Workshop notes: fitting a minibinder to a TY-Chap domain

The target is a TY-Chap central domain-containing protein from Cyanophyceae, and the binder is a minibinder of 92 residues. No binding has been measured here: every structure, contact and outcome below is computed. Each variant is compared with the incumbent, the best design so far, and replaces it only if it is predicted to do better.

Target sequence: MNFQTEAQKACYQKVADWLPELCDRISYPVAHNPIFSLQVGSATVLVEIRPLYETESIIYIWAYVATEVEVSDDLMLYLLNQNDVFRFGGFSMPEDGDVRFHVTLLGASCQQNEFQLALTEVLESADRYDDLIVKRWGGRRAADSLFDI

Starting binder sequence: VREDRKYSVVVDDEEVVMTARELREFLRKNRDKYDVSIFVFRKKYSDGYYNPRVGPFPVEDDAAIEKLLRILDKYADQGYEVTVVLPPKRPR

Computed backbone of the complex, before any changes:
């Protein structure tokens, strides 16, 4: 495990201590990055611990919602409109056709209950919207498969 | 498929390196014990964070193993860093 800062390392260990109480599914470390891979039901959620300057860290919680979605003005407007409704986090498109939901937290100040709420929001929002988006704009739900030849 | 191309594989909580050939043989012997997920890392490393595409890839027969290897080869040809994660199958 490679950490860029001591704050990142400390946050990673804090989150690692929380995860057994917050999920009863498989937790997989990605050995070269400070990322947790969580399985909750049929969903995969990633928790990434990022450095923020020298003295802080970010907890980045995210899940793919759908891939290979047809990108259009209607889709982009829909995602922006829905982002106005969320209490935490929102949709993003890291690459054309990829829709994900994410929440970002400050590492040092984050408490376990705050982390649990953010994790729940990512899981529930990804599950709530995957069918809706795929029905209207095509592609595949992340819960089914993200990969095709 | 480049048979000698090497991939990072996470199995039994350990990261190991396997060639495509070795991964094929491992999965032929062990696919009933493991689920398969693919991590494709985007190269956004200038600021030190990663944004992988991650998802399950069910491997239920030899044809699915060959499809997996073609997908890995495709992403590697495009310059992506690819990791295969093999979590143990969970009983329901």

The starting design lays its third and fourth strands and its second helix against the target. On strand 4, binder Y49 rests on target R50, Y50 on N33, and P52 on L46 and W62, while N51 hydrogen-bonds to R100. Binder R53 pairs with target D98 and also touches Y64, L146 and F147. On strand 3, binder R42 forms a salt bridge with target E95. From helix 2, binder K67, I71 and Y75 cover the target's tail at F147 and I149. Near the binder's end, R90 hydrogen-bonds to the backbone of target D24.

Q: What happens with R42L on strand 3 and F57L in a loop? In the incumbent, R42 holds its salt bridge with target E95, and F57 makes slight contact with F147.

A: Predicted affinity is about the same, so the incumbent stays. L42 still lies against E95 but without the salt bridge, and L57 has no steady contact. Perhaps that charge pair contributes little in this setting.

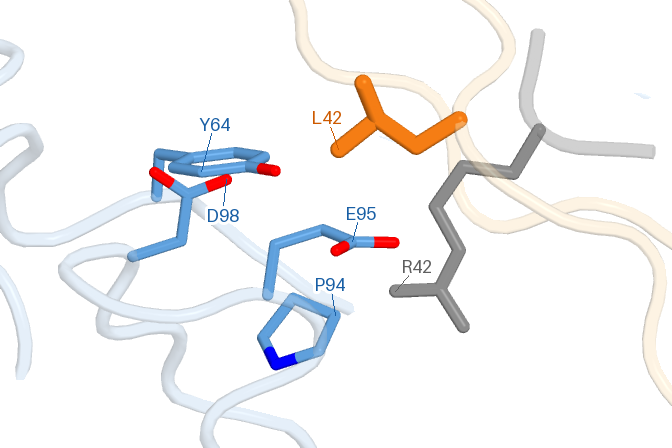
R42L with target residues Y64, P94, E95 and D98; the old side chain is gray, the new one orange and the target's residues blue. These views use one predicted model apiece and draw its polar contacts as dashes; the text follows the consensus of the predictions, so the two can differ.

Q: What if strand 3 takes F39V and strand 4 takes P52K? F39 only grazes target L46, while P52 sits against L46 and W62.

A: The modelled interface deteriorates, and the incumbent stays. The binder no longer settles in a reliable position, so there are no new contacts to read. Valine's smaller side chain may cover less of the target than phenylalanine, but the two mutations cannot be separated.

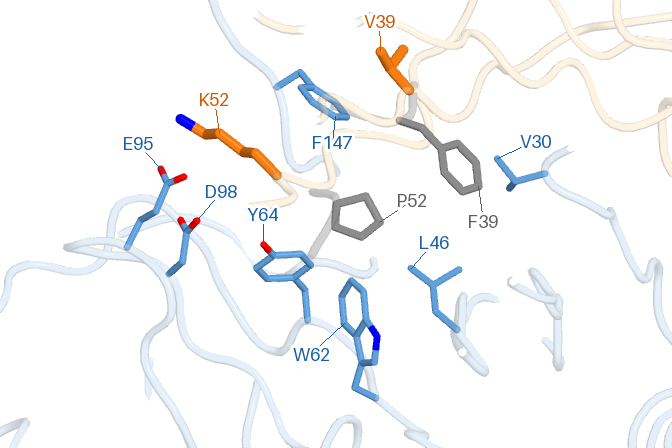
P52K and F39V, laid onto the earlier design's pose, with target residues including L46, W62 and Y64.

Q: How does a variant with N51E, R70A, I71V and E81S compare? N51, on strand 4, hydrogen-bonds to target R100. On helix 2, R70 lightly meets I149 and I71 covers F147 and I149. E81, in a loop, has no steady contact.

A: Predicted affinity barely moves, and the incumbent is kept. E51 loses R100 and lies beside target E95, a like charge. V71 keeps I149 but not F147, A70 and S81 make no steady contact, and binder K74 now reaches I149. The new contact may offset some of the losses.

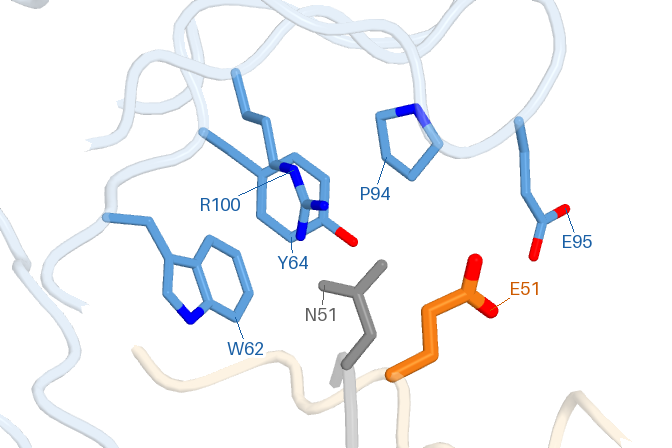
N51E with target residues W62, Y64, P94, E95 and R100.

Q: What does R70A do by itself? This helix 2 arginine has only a slight contact with target I149.

A: The prediction is level with the incumbent, which remains in place. A70 still brushes I149. Elsewhere, binder D13 gains contact with target Y28, R53 with T67 and V85 with P29. A side chain that contributes so little contact probably has little to lose.

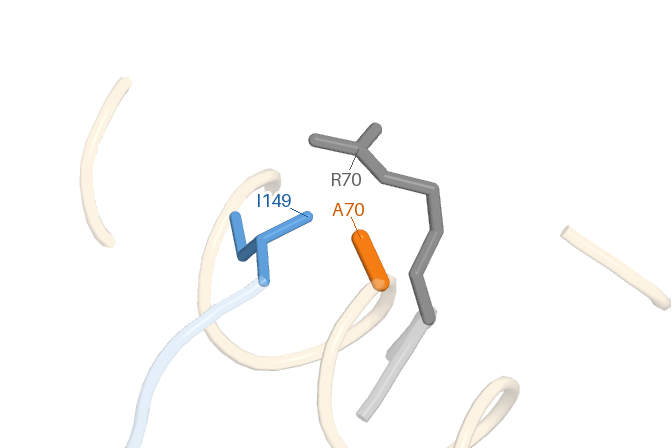
R70A with target residue I149.

Q: Can the binder take E15R, Y49R, P52L and K67E together? E15, on strand 2, lightly touches target A31 and H32. On strand 4, Y49 lies on R50 and P52 on L46 and W62. K67, on helix 2, meets I149.

A: Predicted affinity is lower, and the incumbent stays. The variant has no dependable placement, so its contacts cannot be compared. R49 would bring positive charge towards target R50, a plausible source of repulsion, though any of the four may be responsible.

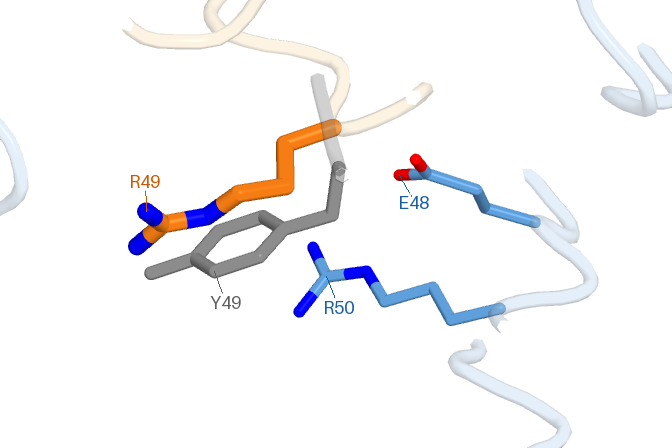
Y49R, laid onto the earlier design's pose, with target residues E48 and R50.

Q: What follows from G48K on strand 4 and R90N in the loop near the binder's end? G48 has no steady contact. R90 hydrogen-bonds to the backbone of target D24 and also lies against R25, a like charge.

A: There is no real change in predicted affinity, and the incumbent is retained. K48 now touches target R50, but N90 touches nothing steadily, and Y49 and Y50 lose their contacts with R50 and N33. R90's closeness to R25 may have offset much of its hydrogen bond's value.

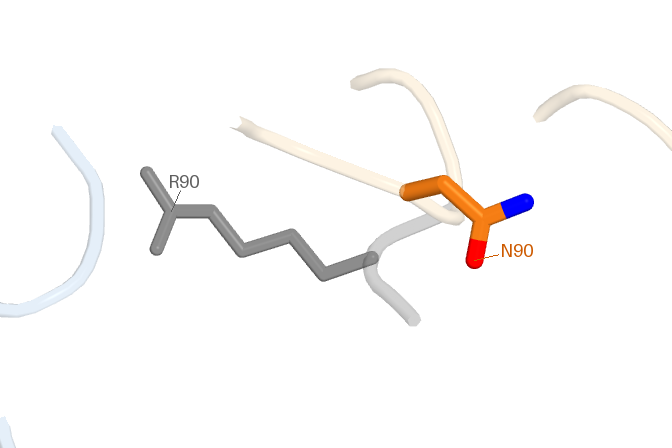
R90N, with the old binder laid onto the new pose and no target residue close enough to be drawn.

Q: What if E15N, F39E, P52V and R53D are combined? E15 lightly touches target A31 and H32 from strand 2, and F39 grazes L46 from strand 3. On strand 4, P52 covers L46 and W62, while R53 pairs with D98 and touches Y64, L146 and F147.

A: The modelled interface deteriorates, and the incumbent stays. Again the binder's position is uncertain, leaving no trustworthy new contacts. E39 would put a charge near nonpolar L46, which may be unfavorable, but the blame cannot be assigned among four mutations.

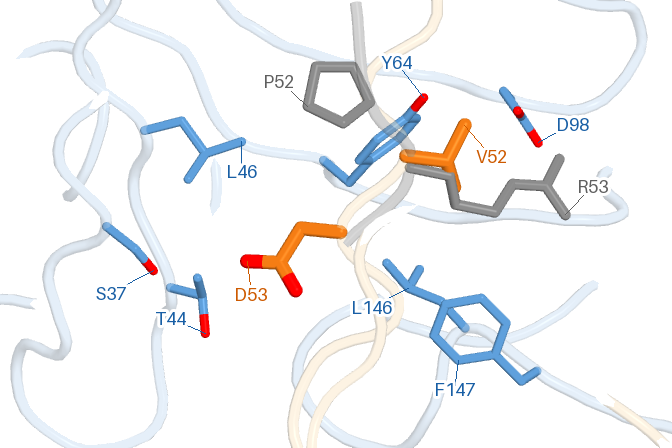
R53D and P52V, laid onto the earlier design's pose, with target residues including L46, Y64, D98 and F147.

Q: Do R70E on helix 2 and Y80R in the following loop change the picture? R70 has a slight contact with target I149, and Y80 has one with E95.

A: Predicted affinity holds steady, so the incumbent keeps its place. E70 loses its contact, while R80 forms a salt bridge with target E95. One extra charge pair, it seems, is not enough to lift the prediction here.

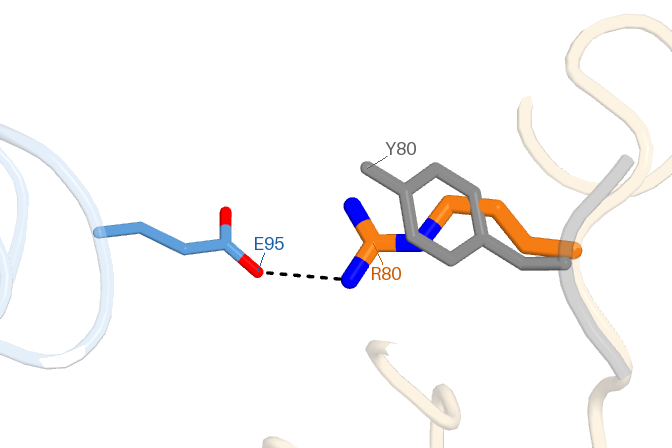
Y80R with target residue E95.

Q: What does the single mutation F39W do on strand 3? F39 makes only slight contact with target L46.

A: Predicted affinity is much higher, and F39W is carried forward in a new incumbent. W39 now covers target Y28, P29, I35 and S37. Binder D13 hydrogen-bonds to Y28 and R42 pairs with D98, though Y50 loses N33. Tryptophan's larger aromatic surface probably explains part of the gain.

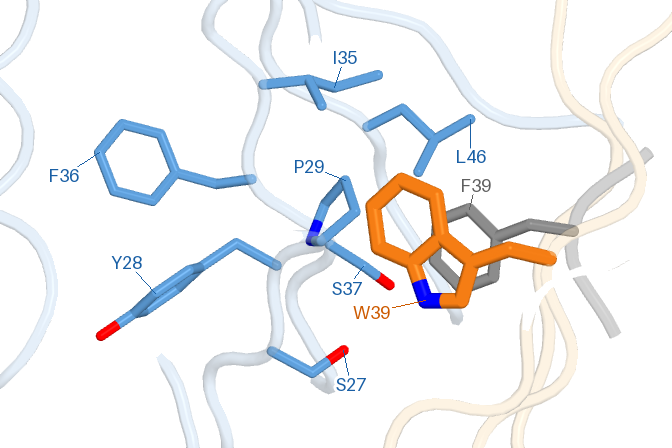
F39W with target residues including Y28, P29, I35 and S37.

Q: What happens when F41W, R53E, P56E and R70M join W39? F41, on strand 3, lies on target P29 and H32. On strand 4, R53 pairs with D98 and touches T67, L146 and F147, while P56 touches Q39. R70, on helix 2, now rests on I149.

A: The modelled interface improves, and all four mutations are carried forward. W41 keeps P29 and H32, M70 keeps I149, E53 pairs with target R140, and E56 pairs with R25. The broader ring of W41 may help, but the four effects are not isolated.

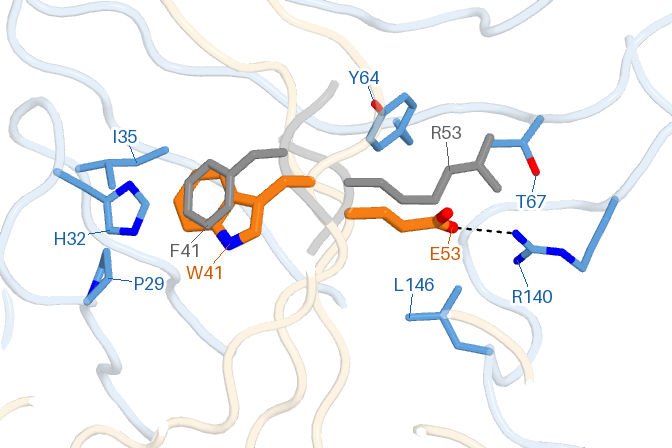
R53E and F41W with target residues including P29, H32, Y64, R140 and L146.

Q: Can strand 4 take E56R while the loop takes E81R? E56 forms a salt bridge with target R25 and touches Q39; E81 lightly touches H32.

A: Predicted affinity is far lower, and the incumbent stays. R56 sits near target R25, while R81 keeps its light touch on H32. Hydrogen bonds from binder D13 to Y28, and from S37 and W39 to S27, disappear. Repulsion between R56 and R25 is a likely contributor.

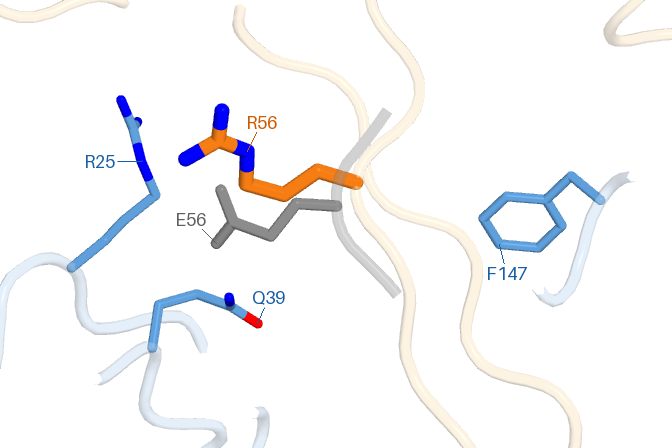
E56R with target residues R25, Q39 and F147.

Q: What about D13E, S37T, W41F and E56P together? D13, in a loop, hydrogen-bonds to target Y28. On strand 3, S37 hydrogen-bonds to S27 and W41 covers P29 and H32. E56, on strand 4, pairs with R25 and touches Q39.

A: The modelled interface deteriorates sharply, leaving the incumbent unchanged. The binder loses its well-defined placement, so contacts cannot show which mutation matters. F41's smaller aromatic surface is one possible weakness.

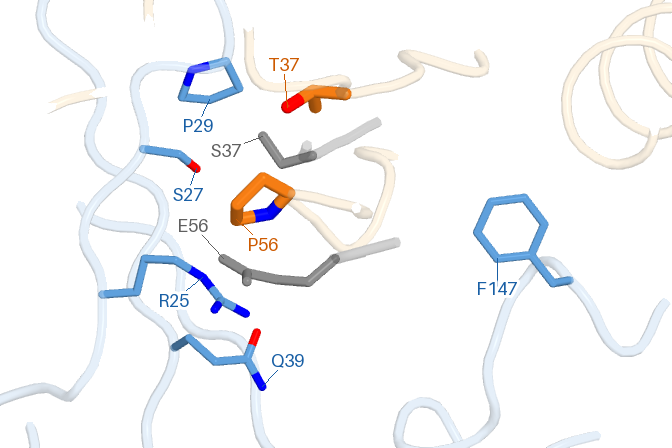
E56P and S37T with target residues R25, S27, P29, Q39 and F147.

Q: How do N51D and E56P fare as a pair on strand 4? N51 hydrogen-bonds to target Y64 and R100; E56 pairs with R25 and touches Q39.

A: Predicted affinity is higher, and both mutations are carried forward. D51 forms a salt bridge with target R100, despite lying near the like charge of E95. P56 keeps Q39 and gives up R25, which binder D35 now pairs with instead. The opposite charges of D51 and R100 may help, though the pair's effects are not separated.

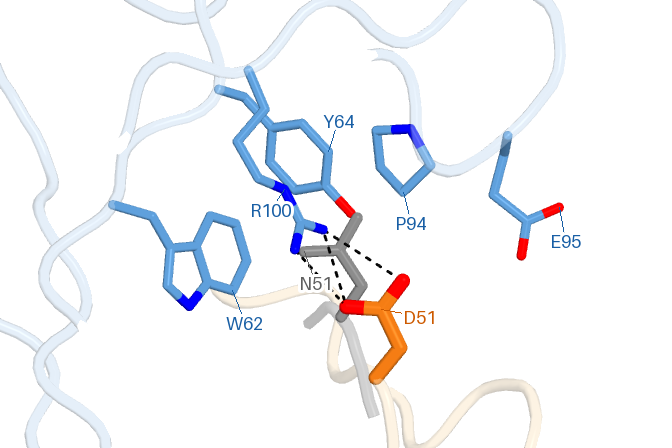
N51D with target residues W62, Y64, P94, E95 and R100.

Q: What do D35E, in a loop, and Y50E, on strand 4, do? D35 pairs with target R25. Y50 lies on H32, and its backbone hydrogen-bonds to N33.

A: Predicted affinity falls a long way, and the incumbent stays. E35 keeps the salt bridge with R25, but E50 has no steady target contact. Losing tyrosine's aromatic surface against H32 is a likely part of the cost, although the mutations are tested together.

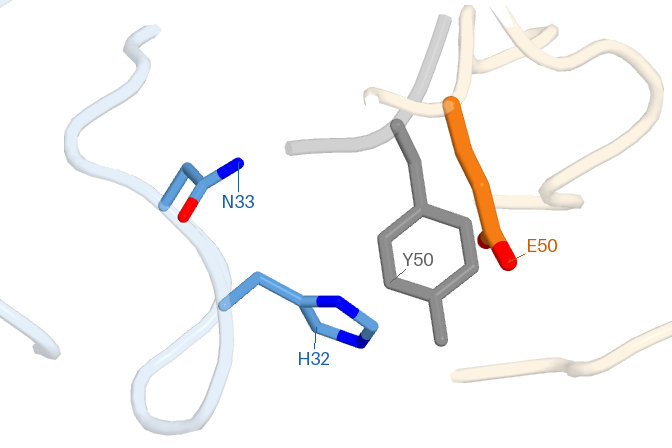
Y50E with target residues H32 and N33.

Q: What if E53R alone restores arginine on strand 4? E53 rests against target F147.

A: The modelled interface is far worse, so the incumbent is unchanged. R53 pairs with target D98 and touches L146 and F147, yet binder D13 loses Y28 and W41 loses N33. The contacts at position 53 look richer, so they do not explain the size of the drop.

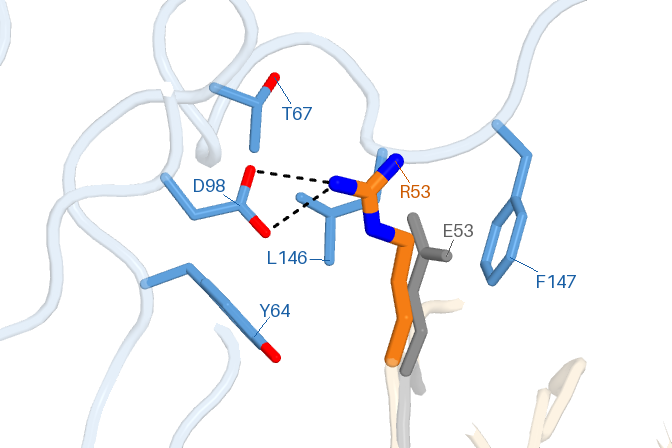
E53R with target residues Y64, T67, D98, L146 and F147.

Q: Do W41F, E53R, G55A and Y75R work together? W41, on strand 3, covers target P29, H32 and N33. On strand 4, E53 rests on F147 and G55 grazes it. Y75, on helix 2, also lies on F147.

A: Predicted affinity is lower, and the incumbent stays. F41 loses N33, R53 pairs with D98 and touches Y64, A55 has no steady contact, and R75 only skims F147 and D148. Replacing an aromatic ring with a charge beside F147 may weaken that contact, but the share of each mutation is unknown.

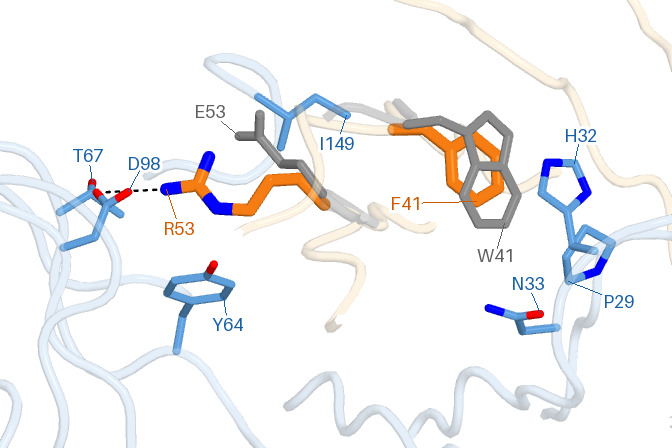
W41F and E53R with target residues including P29, H32, N33, Y64 and D98.

The overall best is the variant that adds N51D and E56P to the earlier gains. Against the starting design it carries F39W, F41W, N51D, R53E and R70M, with position 56 back to proline. Its predicted affinity is far higher than the start's.

Final binder sequence: VREDRKYSVVVDDEEVVMTARELREFLRKNRDKYDVSIWVWRKKYSDGYYDPEVGPFPVEDDAAIEKLLMILDKYADQGYEVTVVLPPKRPR

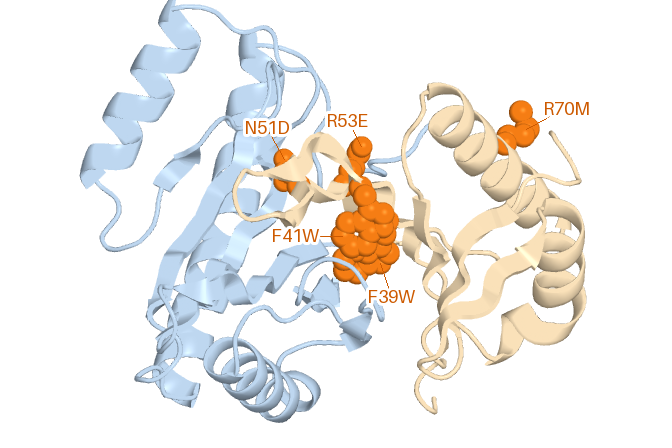
The whole final complex, with the target pale blue, the binder pale orange and the side chains that differ from the start shown as orange spheres.

What does this target want from a binder? The predictions favor broad aromatic side chains on strand 3. W39, facing target Y28, P29, I35 and S37, has the clearest support because it is tested alone. W41, over P29, H32 and N33, also looks useful, but its evidence comes from combinations. On strand 4, they favor keeping Y50 against H32 and an aspartate at 51 to pair with R100; the longer glutamate at 51 does not make that pair in the starting design.

Position 56 tolerates proline or glutamate, while arginine beside target R25 looks risky. At 53, glutamate is preferred over arginine in the final setting, for reasons the contacts leave open. P52, against L46 and W62, is best left alone for now: every variant that replaces it does worse, though always alongside other mutations. On helix 2, nonpolar or aromatic side chains suit the tail: M70 and I71 meet I149, and I71 and Y75 meet F147. Above all, an added salt bridge does not guarantee a better prediction, so judge a charge by its neighbors and by what the rest of the interface loses.